Interviewer: The target is the chemotaxis protein CheW from a Leptospiraceae bacterium: MRKICTFKVNETSFGIDVLKVLGVLFQTDVVRVPHANKSIQGVILHRGQILTVVDLRKKFEMPDRAPDQKPLHTIVKTKRGLVSFLVDEVGEIQDIQQNTRMEISKQVMGIDSFFVSHSYKINGVLLSIIDAEKIIDMKSELSM

The starting binder is a nanobody: EVQLVESGGGLVQAGGSLRLSCVASGITDDGVLMAWYRQPPGNERDWVATILLRYTSYADSVKGRFTVSRDNAKNTLYLQMNSLEPEDTATYYCWDRFDDIWGQGTLVTVSS

Co-folded model of the target and the binder:
């Protein structure tokens, strides 16, 4: 049985293993970093730690959020340290049972399957589990 | 610099209720994932409940009997335990996920 922290990016539901989630922050001042990758919005300071902010709308090549939308920071532990994934909404922590697992095509996912480890259909809603390590991997954005 | 102190444990009869508290020193907020774990005598530490913002999740063995809640004004995490069974006997720990800090624990003994 797996516990999944759920969230939304542009109306699409995603999840991440709750064991990787440290918290969720609201309306934190982001310090922009010059010459950063387009998906890197900048950094935030939280509890004495500097966290890189990745905007998942930009990472997944989705439209920018409306100017009056207030995104949330999902703080995630990775092998390279703590990062913030900027999301539109945070949902419930859900119990995932193996019998809800599905193989989902790229067209149904709406994003590059490289960033998705598993998919589930729960109460008629597609839930794609993101791979946080691949989100932050600079090789995944190679134009080098 | 966050420190966690659990309290409220003790001896209680089966079917009874107990409310545990976990007081955090320093700055806390409801955006930090916190959890309750328990360690039965001679066993490994088992997950009991998690709270993040207003969302909660429970181990199957305690669903419907235990409730986790948070009072940000008091920097305190609570575990309300109802319909206690002897199998609930354990040392109960609170956990701050962000700093990976545990309290010292509080013992709950449920007699039959």

What is the site like?

Designer: With each chain numbered sequentially, without an antibody scheme, it includes the target's strand residues L22 to L25, K3, H46, L82, E92 and I93, helical V18 and L19, and loop residues V21, F26 and R47. The starting nanobody has no reliable placement on CheW. All structures and outcomes here are computed, and none has been checked by experiment.

Interviewer: The first step is L33W+S57I+R97I, one swap in each of the binder's CDR loops. What happens?

Designer: It comes out behind the start in the prediction. All three swaps add hydrophobic surface, but neither design has a dependable pose, so contacts cannot explain the loss.

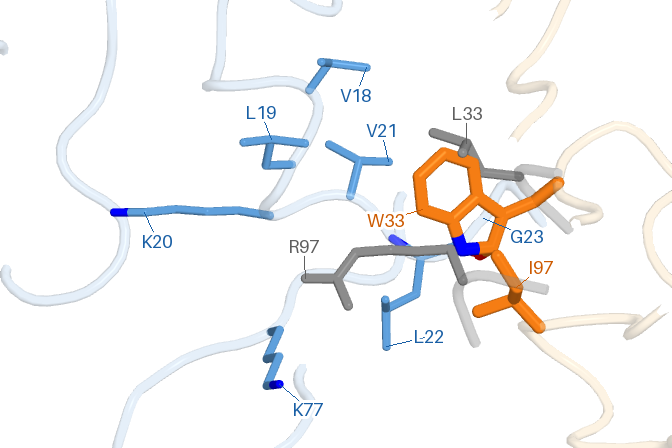
Binder swaps L33W+R97I near target V18 to G23 and K77, with old side chains gray, new ones orange and target residues blue. Only one of the repeated predictions is pictured each time, with dashes for its possible hydrogen bonds; the description keeps to bonds found in a majority of the models.

Interviewer: What about L52F, in CDR2?

Designer: The modelled interaction gets stronger, making this the best design so far. The binder now settles into place, with F52 against target V18, V21, G23, V24 and I93. The larger ring probably helps by covering that hydrophobic patch.

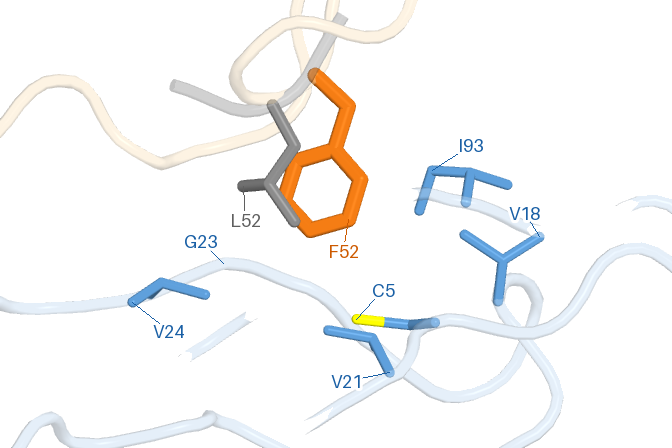
Binder swap L52F among target V18, V21, G23, V24 and I93.

Interviewer: Building on that, F98L+D99E in CDR3?

Designer: That is a predicted loss. Binder F98 lay against target L22, H46, R47 and L82, while binder D99 formed a salt bridge with R47. Both swaps are conservative, yet the pose becomes uncertain, suggesting that shape or reach matters at one or both positions.

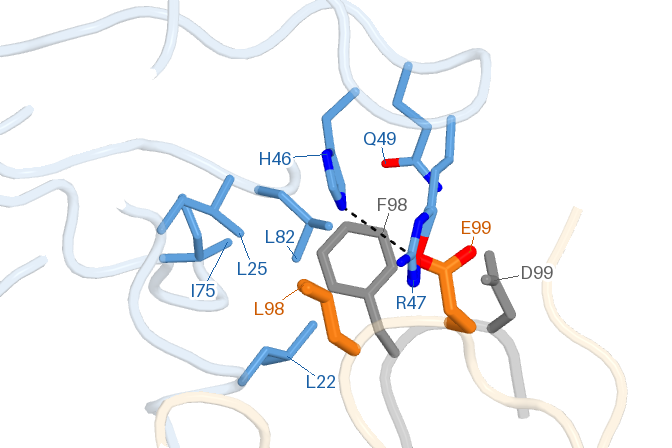
Binder swaps F98L+D99E beside target L22, H46, R47 and L82.

Interviewer: And D29I+D99F?

Designer: The modelled interaction gets much weaker. Binder D29, in CDR1, touched target L25, and binder D99 paired with target R47. With both acids replaced by hydrophobic residues, no convincing pose remains. The missing salt bridge is a plausible cause, though the swaps are not separated.

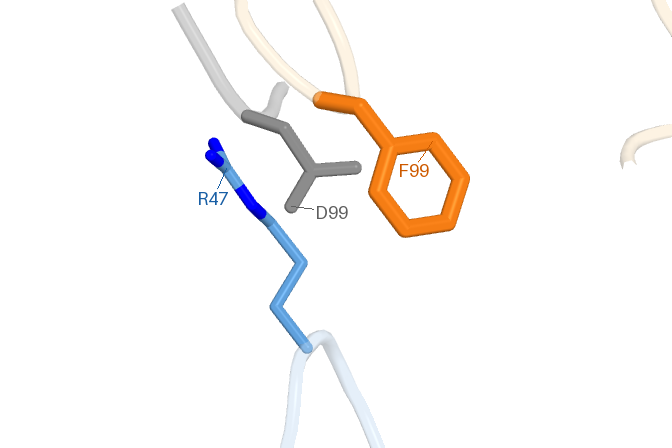
Binder swap D99F next to target R47.

Interviewer: How does G31H+F52V+F98L fare?

Designer: It falls far behind in the prediction, without a settled placement. Binder G31 made a backbone hydrogen bond with target V24, and histidine may fit less easily there. The other swaps strip the rings from hydrophobic contacts in CDR2 and CDR3, so any of them could contribute.

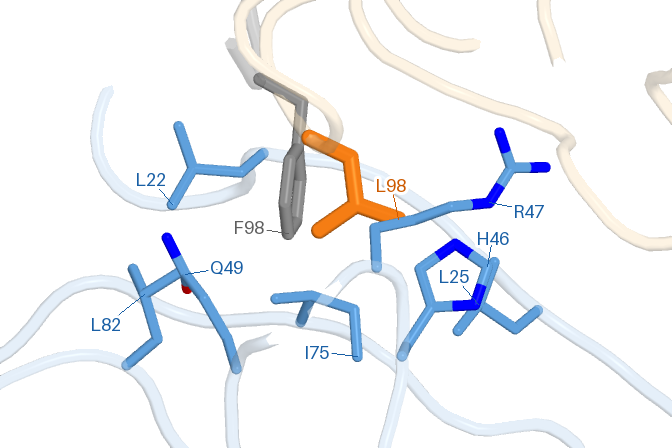
Binder swap F98L near target L22, H46, R47 and L82.

Interviewer: What does F98S do alone?

Designer: It brings a large predicted loss, and the binder can no longer be placed reliably. Here one position is responsible. Small, polar serine presumably cannot replace the ring's packing against target L22, H46, R47 and L82.

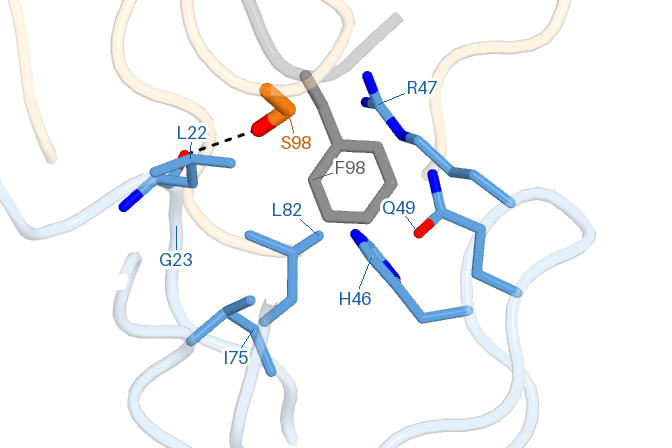
Binder swap F98S with target L22, H46, R47 and L82.

Interviewer: What about L33Y+D99Y?

Designer: The prediction puts it far behind. Binder L33, in CDR1, was hydrogen-bonded backbone to backbone with target L22. Tyrosine could keep that bond in principle, but it adds bulk there and removes the charge facing target R47 at binder position 99. The pose is too uncertain to show which matters.

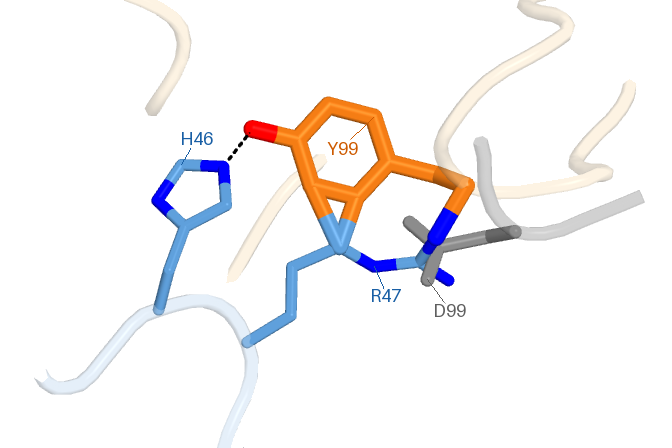
Binder swap D99Y beside target H46 and R47.

Interviewer: And Y55A, in CDR2?

Designer: The modelled interaction weakens. Binder Y55 rested on target K3 and I93, whereas alanine reaches only I93. The lost packing against the lysine likely accounts for it.

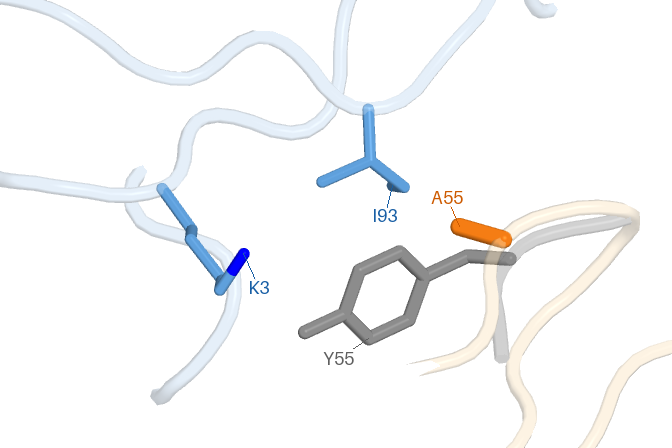
Binder swap Y55A near target K3 and I93.

Interviewer: What comes of G31P+D96S+F98P?

Designer: A large predicted loss, with no trustworthy pose. Proline restricts the backbone and lacks an amide hydrogen, which could disrupt binder G31's bond to target V24. The step also removes binder D96's salt bridge to target R47 and the binder's F98 ring, so the blame cannot be assigned.

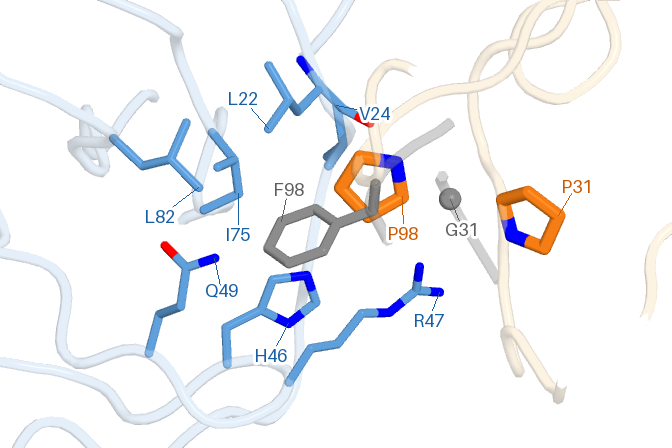
Binder swaps G31P+F98P with target L22, V24, H46 and R47.

Interviewer: How about F52L+Y55A+S57D, all in CDR2?

Designer: It comes out far ahead in the prediction and becomes the best design so far. Binder S57 had no lasting contact, but D57 forms a salt bridge with target K3 and touches I93, despite lying near the target's negatively charged D95. The binder's framework residue W47 now meets K3 too. Binder L52 covers target V21, G23 and V24, and binder A55 sits against target E92 and I93.

Leucine is the starting residue, and Y55A alone is a predicted loss, so the new charge pair is an attractive explanation. But S57D is never tried alone, and the swaps may work together.

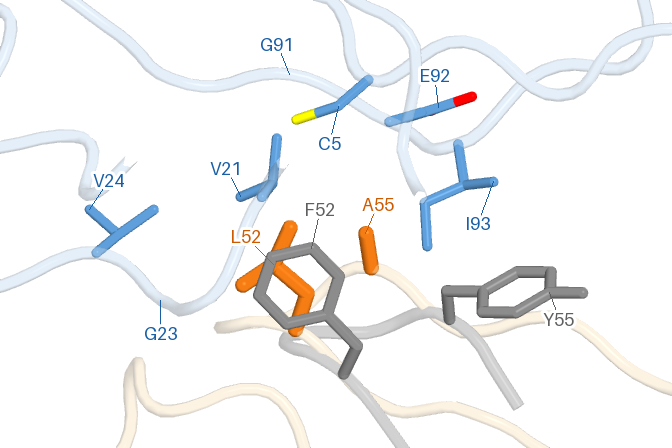
Binder swaps F52L+Y55A among target V21, G23, V24, E92 and I93.

Interviewer: From there, what does V32Y in CDR1 do?

Designer: It gives a predicted loss. Binder V32 leaned on target R47, while tyrosine touches target L25, H46 and R47 and hydrogen-bonds to H46 and R47. Elsewhere, binder R97 loses its packing on target L19. The added contacts may come at a cost to the overall fit, but they do not clearly explain the result.

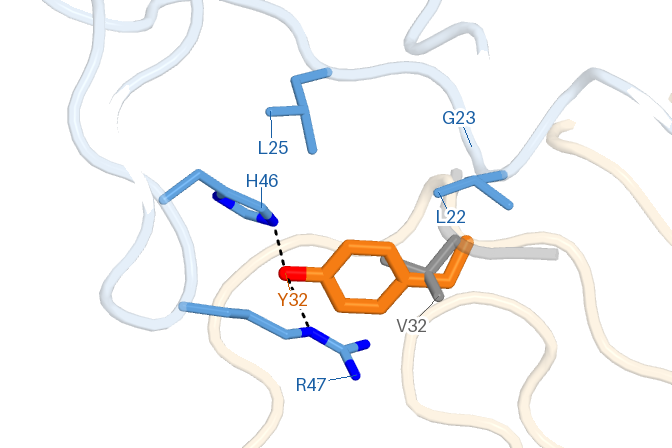
Binder swap V32Y beside target L25, H46 and R47.

Interviewer: And D30P+V32Y?

Designer: This pair is a predicted gain and is carried forward. Binder Y32 again hydrogen-bonds to target H46 and R47. Binder P30 gives up the aspartate's contact with target F26, and the backbone of binder I27 gains a hydrogen bond to target R47. Binder L52 leaves target V21, and binder D96 loses its salt bridge.

Since V32Y alone falls behind, proline makes the difference in this setting, perhaps by shaping CDR1 to accommodate the tyrosine.

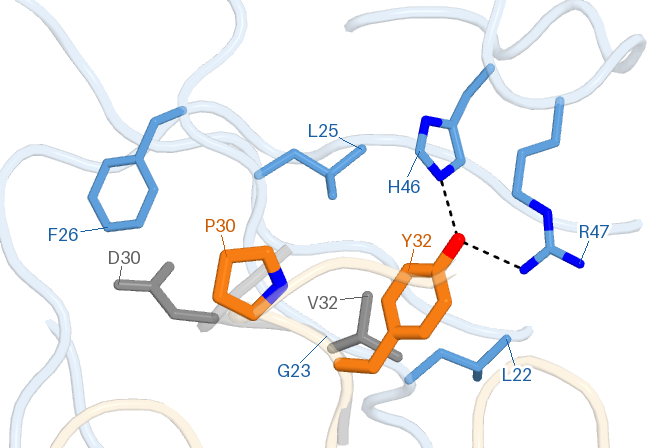
Binder swaps D30P+V32Y near target L25, F26, H46 and R47.

Interviewer: What happens with D29Y+F98L+D99S?

Designer: The modelled interaction becomes far weaker. Binder Y29 loses touch with target L25, binder L98 keeps target L22 but not H46 or L82, and binder S99 cannot form the salt bridge to target R47. The binder's I27 backbone bond also goes. A new contact between binder P30 and target F26 evidently does not compensate.

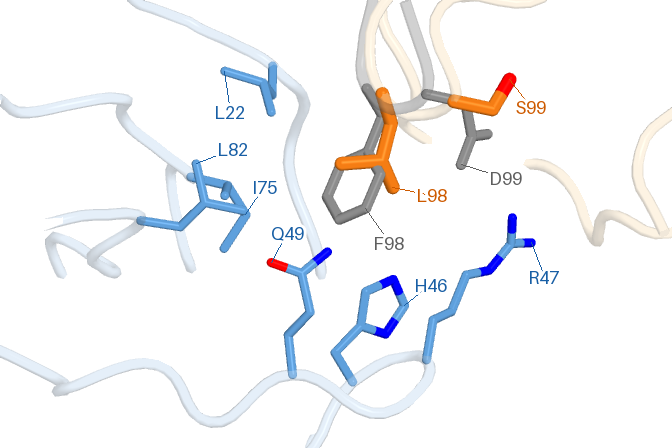
Binder swaps F98L+D99S with target L22, H46, R47 and L82.

Interviewer: And Y32F+F98L?

Designer: That ends up behind in the prediction. Lacking the hydroxyl, binder F32 touches target L25 and H46 but loses the hydrogen bonds to H46 and R47. Binder L98 falls short of target L82. The backbone bonds from binder I27 and L33 disappear, although binder D29 gains bonds to the backbone of target F26 and Q27. Either swap could be responsible.

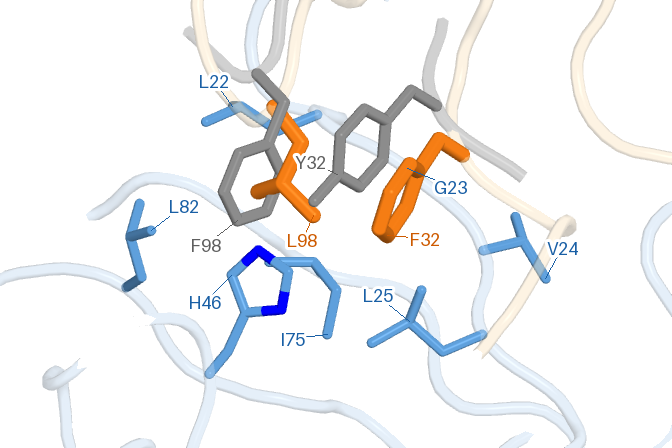
Binder swaps Y32F+F98L near target L22, L25, H46 and L82.

Interviewer: How does I27M+L52S+T56D turn out?

Designer: It is a large predicted loss, leaving the placement unresolved. Binder I27 contacted target R47, binder L52 covered target G23 and V24, and binder T56 only grazed target I93. Serine may be too small and polar for that patch, and a new acid beside binder D57 may be unfavorable, but no swap is isolated.

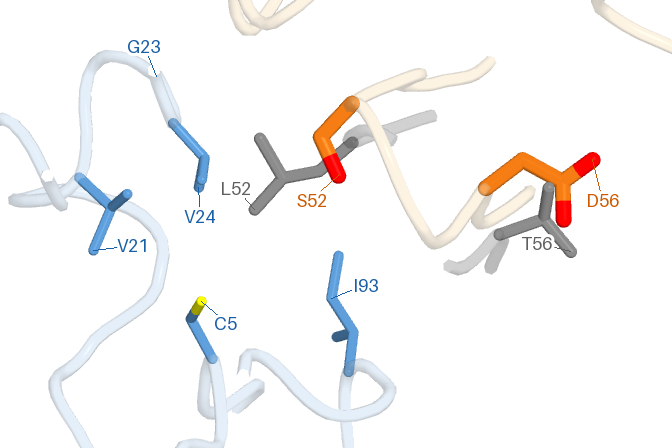
Binder swaps L52S+T56D among target V21, G23, V24 and I93.

Interviewer: What about G31Y?

Designer: The modelled interaction gets weaker. Tyrosine keeps the backbone bond to target V24 and adds packing on V24 and F26, while binder F98 gains target I75. However, binder I27 loses both its hydrogen bond and its packing with target R47, suggesting that the added bulk shifts CDR1.

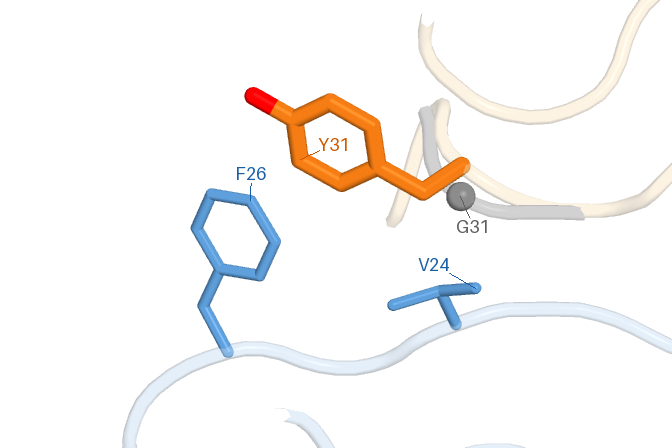
Binder swap G31Y beside target V24 and F26.

Interviewer: And D29N?

Designer: The prediction is essentially unchanged, so the aspartate stays. Binder D29 rests against target L25, while the similarly sized asparagine just brushes target V24, L25 and H46. The negative charge seems dispensable here.

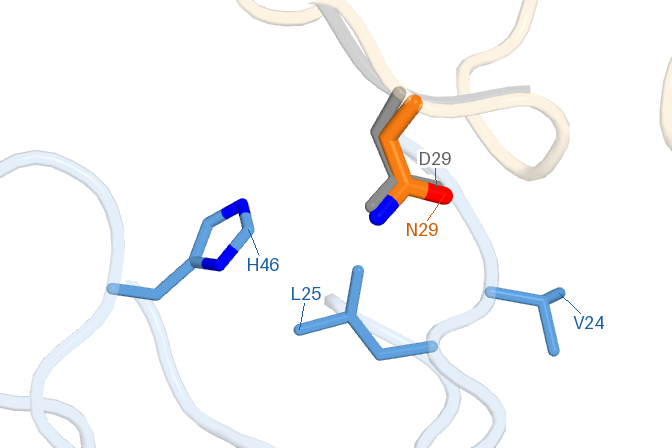
Binder swap D29N near target V24, L25 and H46.

Interviewer: What does I27V+T56I+D99R do?

Designer: It lands far behind in the prediction. Binder R99 puts a positive charge near target R47, replacing a salt bridge with likely repulsion. Binder V27 and I56 make no stable contacts, and binder D29 leaves target L25, so the charge reversal may not be the whole cause.

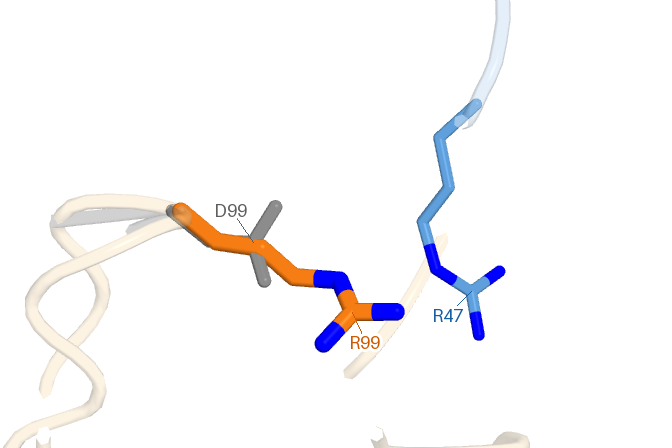
Binder swap D99R next to target R47.

Interviewer: Which design is best overall?

Designer: The one carrying D30P+V32Y+Y55A+S57D, with position 52 back to leucine. It comes out far ahead of the start in the prediction and has a confidently modelled interface.

Its sequence is: EVQLVESGGGLVQAGGSLRLSCVASGITDPGYLMAWYRQPPGNERDWVATILLRATDYADSVKGRFTVSRDNAKNTLYLQMNSLEPEDTATYYCWDRFDDIWGQGTLVTVSS

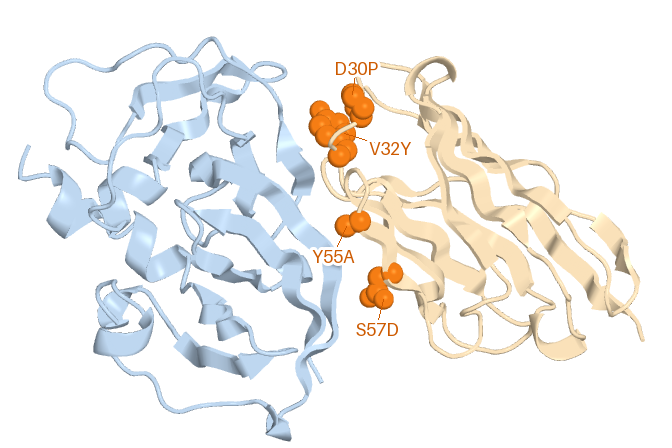
The whole final complex, with the target pale blue, the binder pale orange and side chains that differ from the start as orange spheres.

Interviewer: So what does this target want from a binder?

Designer: The predictions favor backbone pairing of binder G31 and L33 with target V24 and L22, surrounded by hydrophobic packing. That means phenylalanine at binder 98 against target L22, H46 and L82, and leucine or phenylalanine, depending on its neighbors, at binder 52 over target G23 and V24. Binder R97 adds hydrogen bonds to the backbone of target L19 and V21.

They also favor acids facing the target's positive residues: binder D99 at target R47, and binder D57, accompanied by a small A55, at target K3. Binder Y32 supplies hydrogen bonds to target H46 and R47, but comes out ahead only alongside binder P30.

They disfavor shrinking binder F98, putting a bulky residue at binder 31, and combinations that replace binder D99. Extra contacts in one spot are no guarantee of a predicted gain when existing ones are lost elsewhere.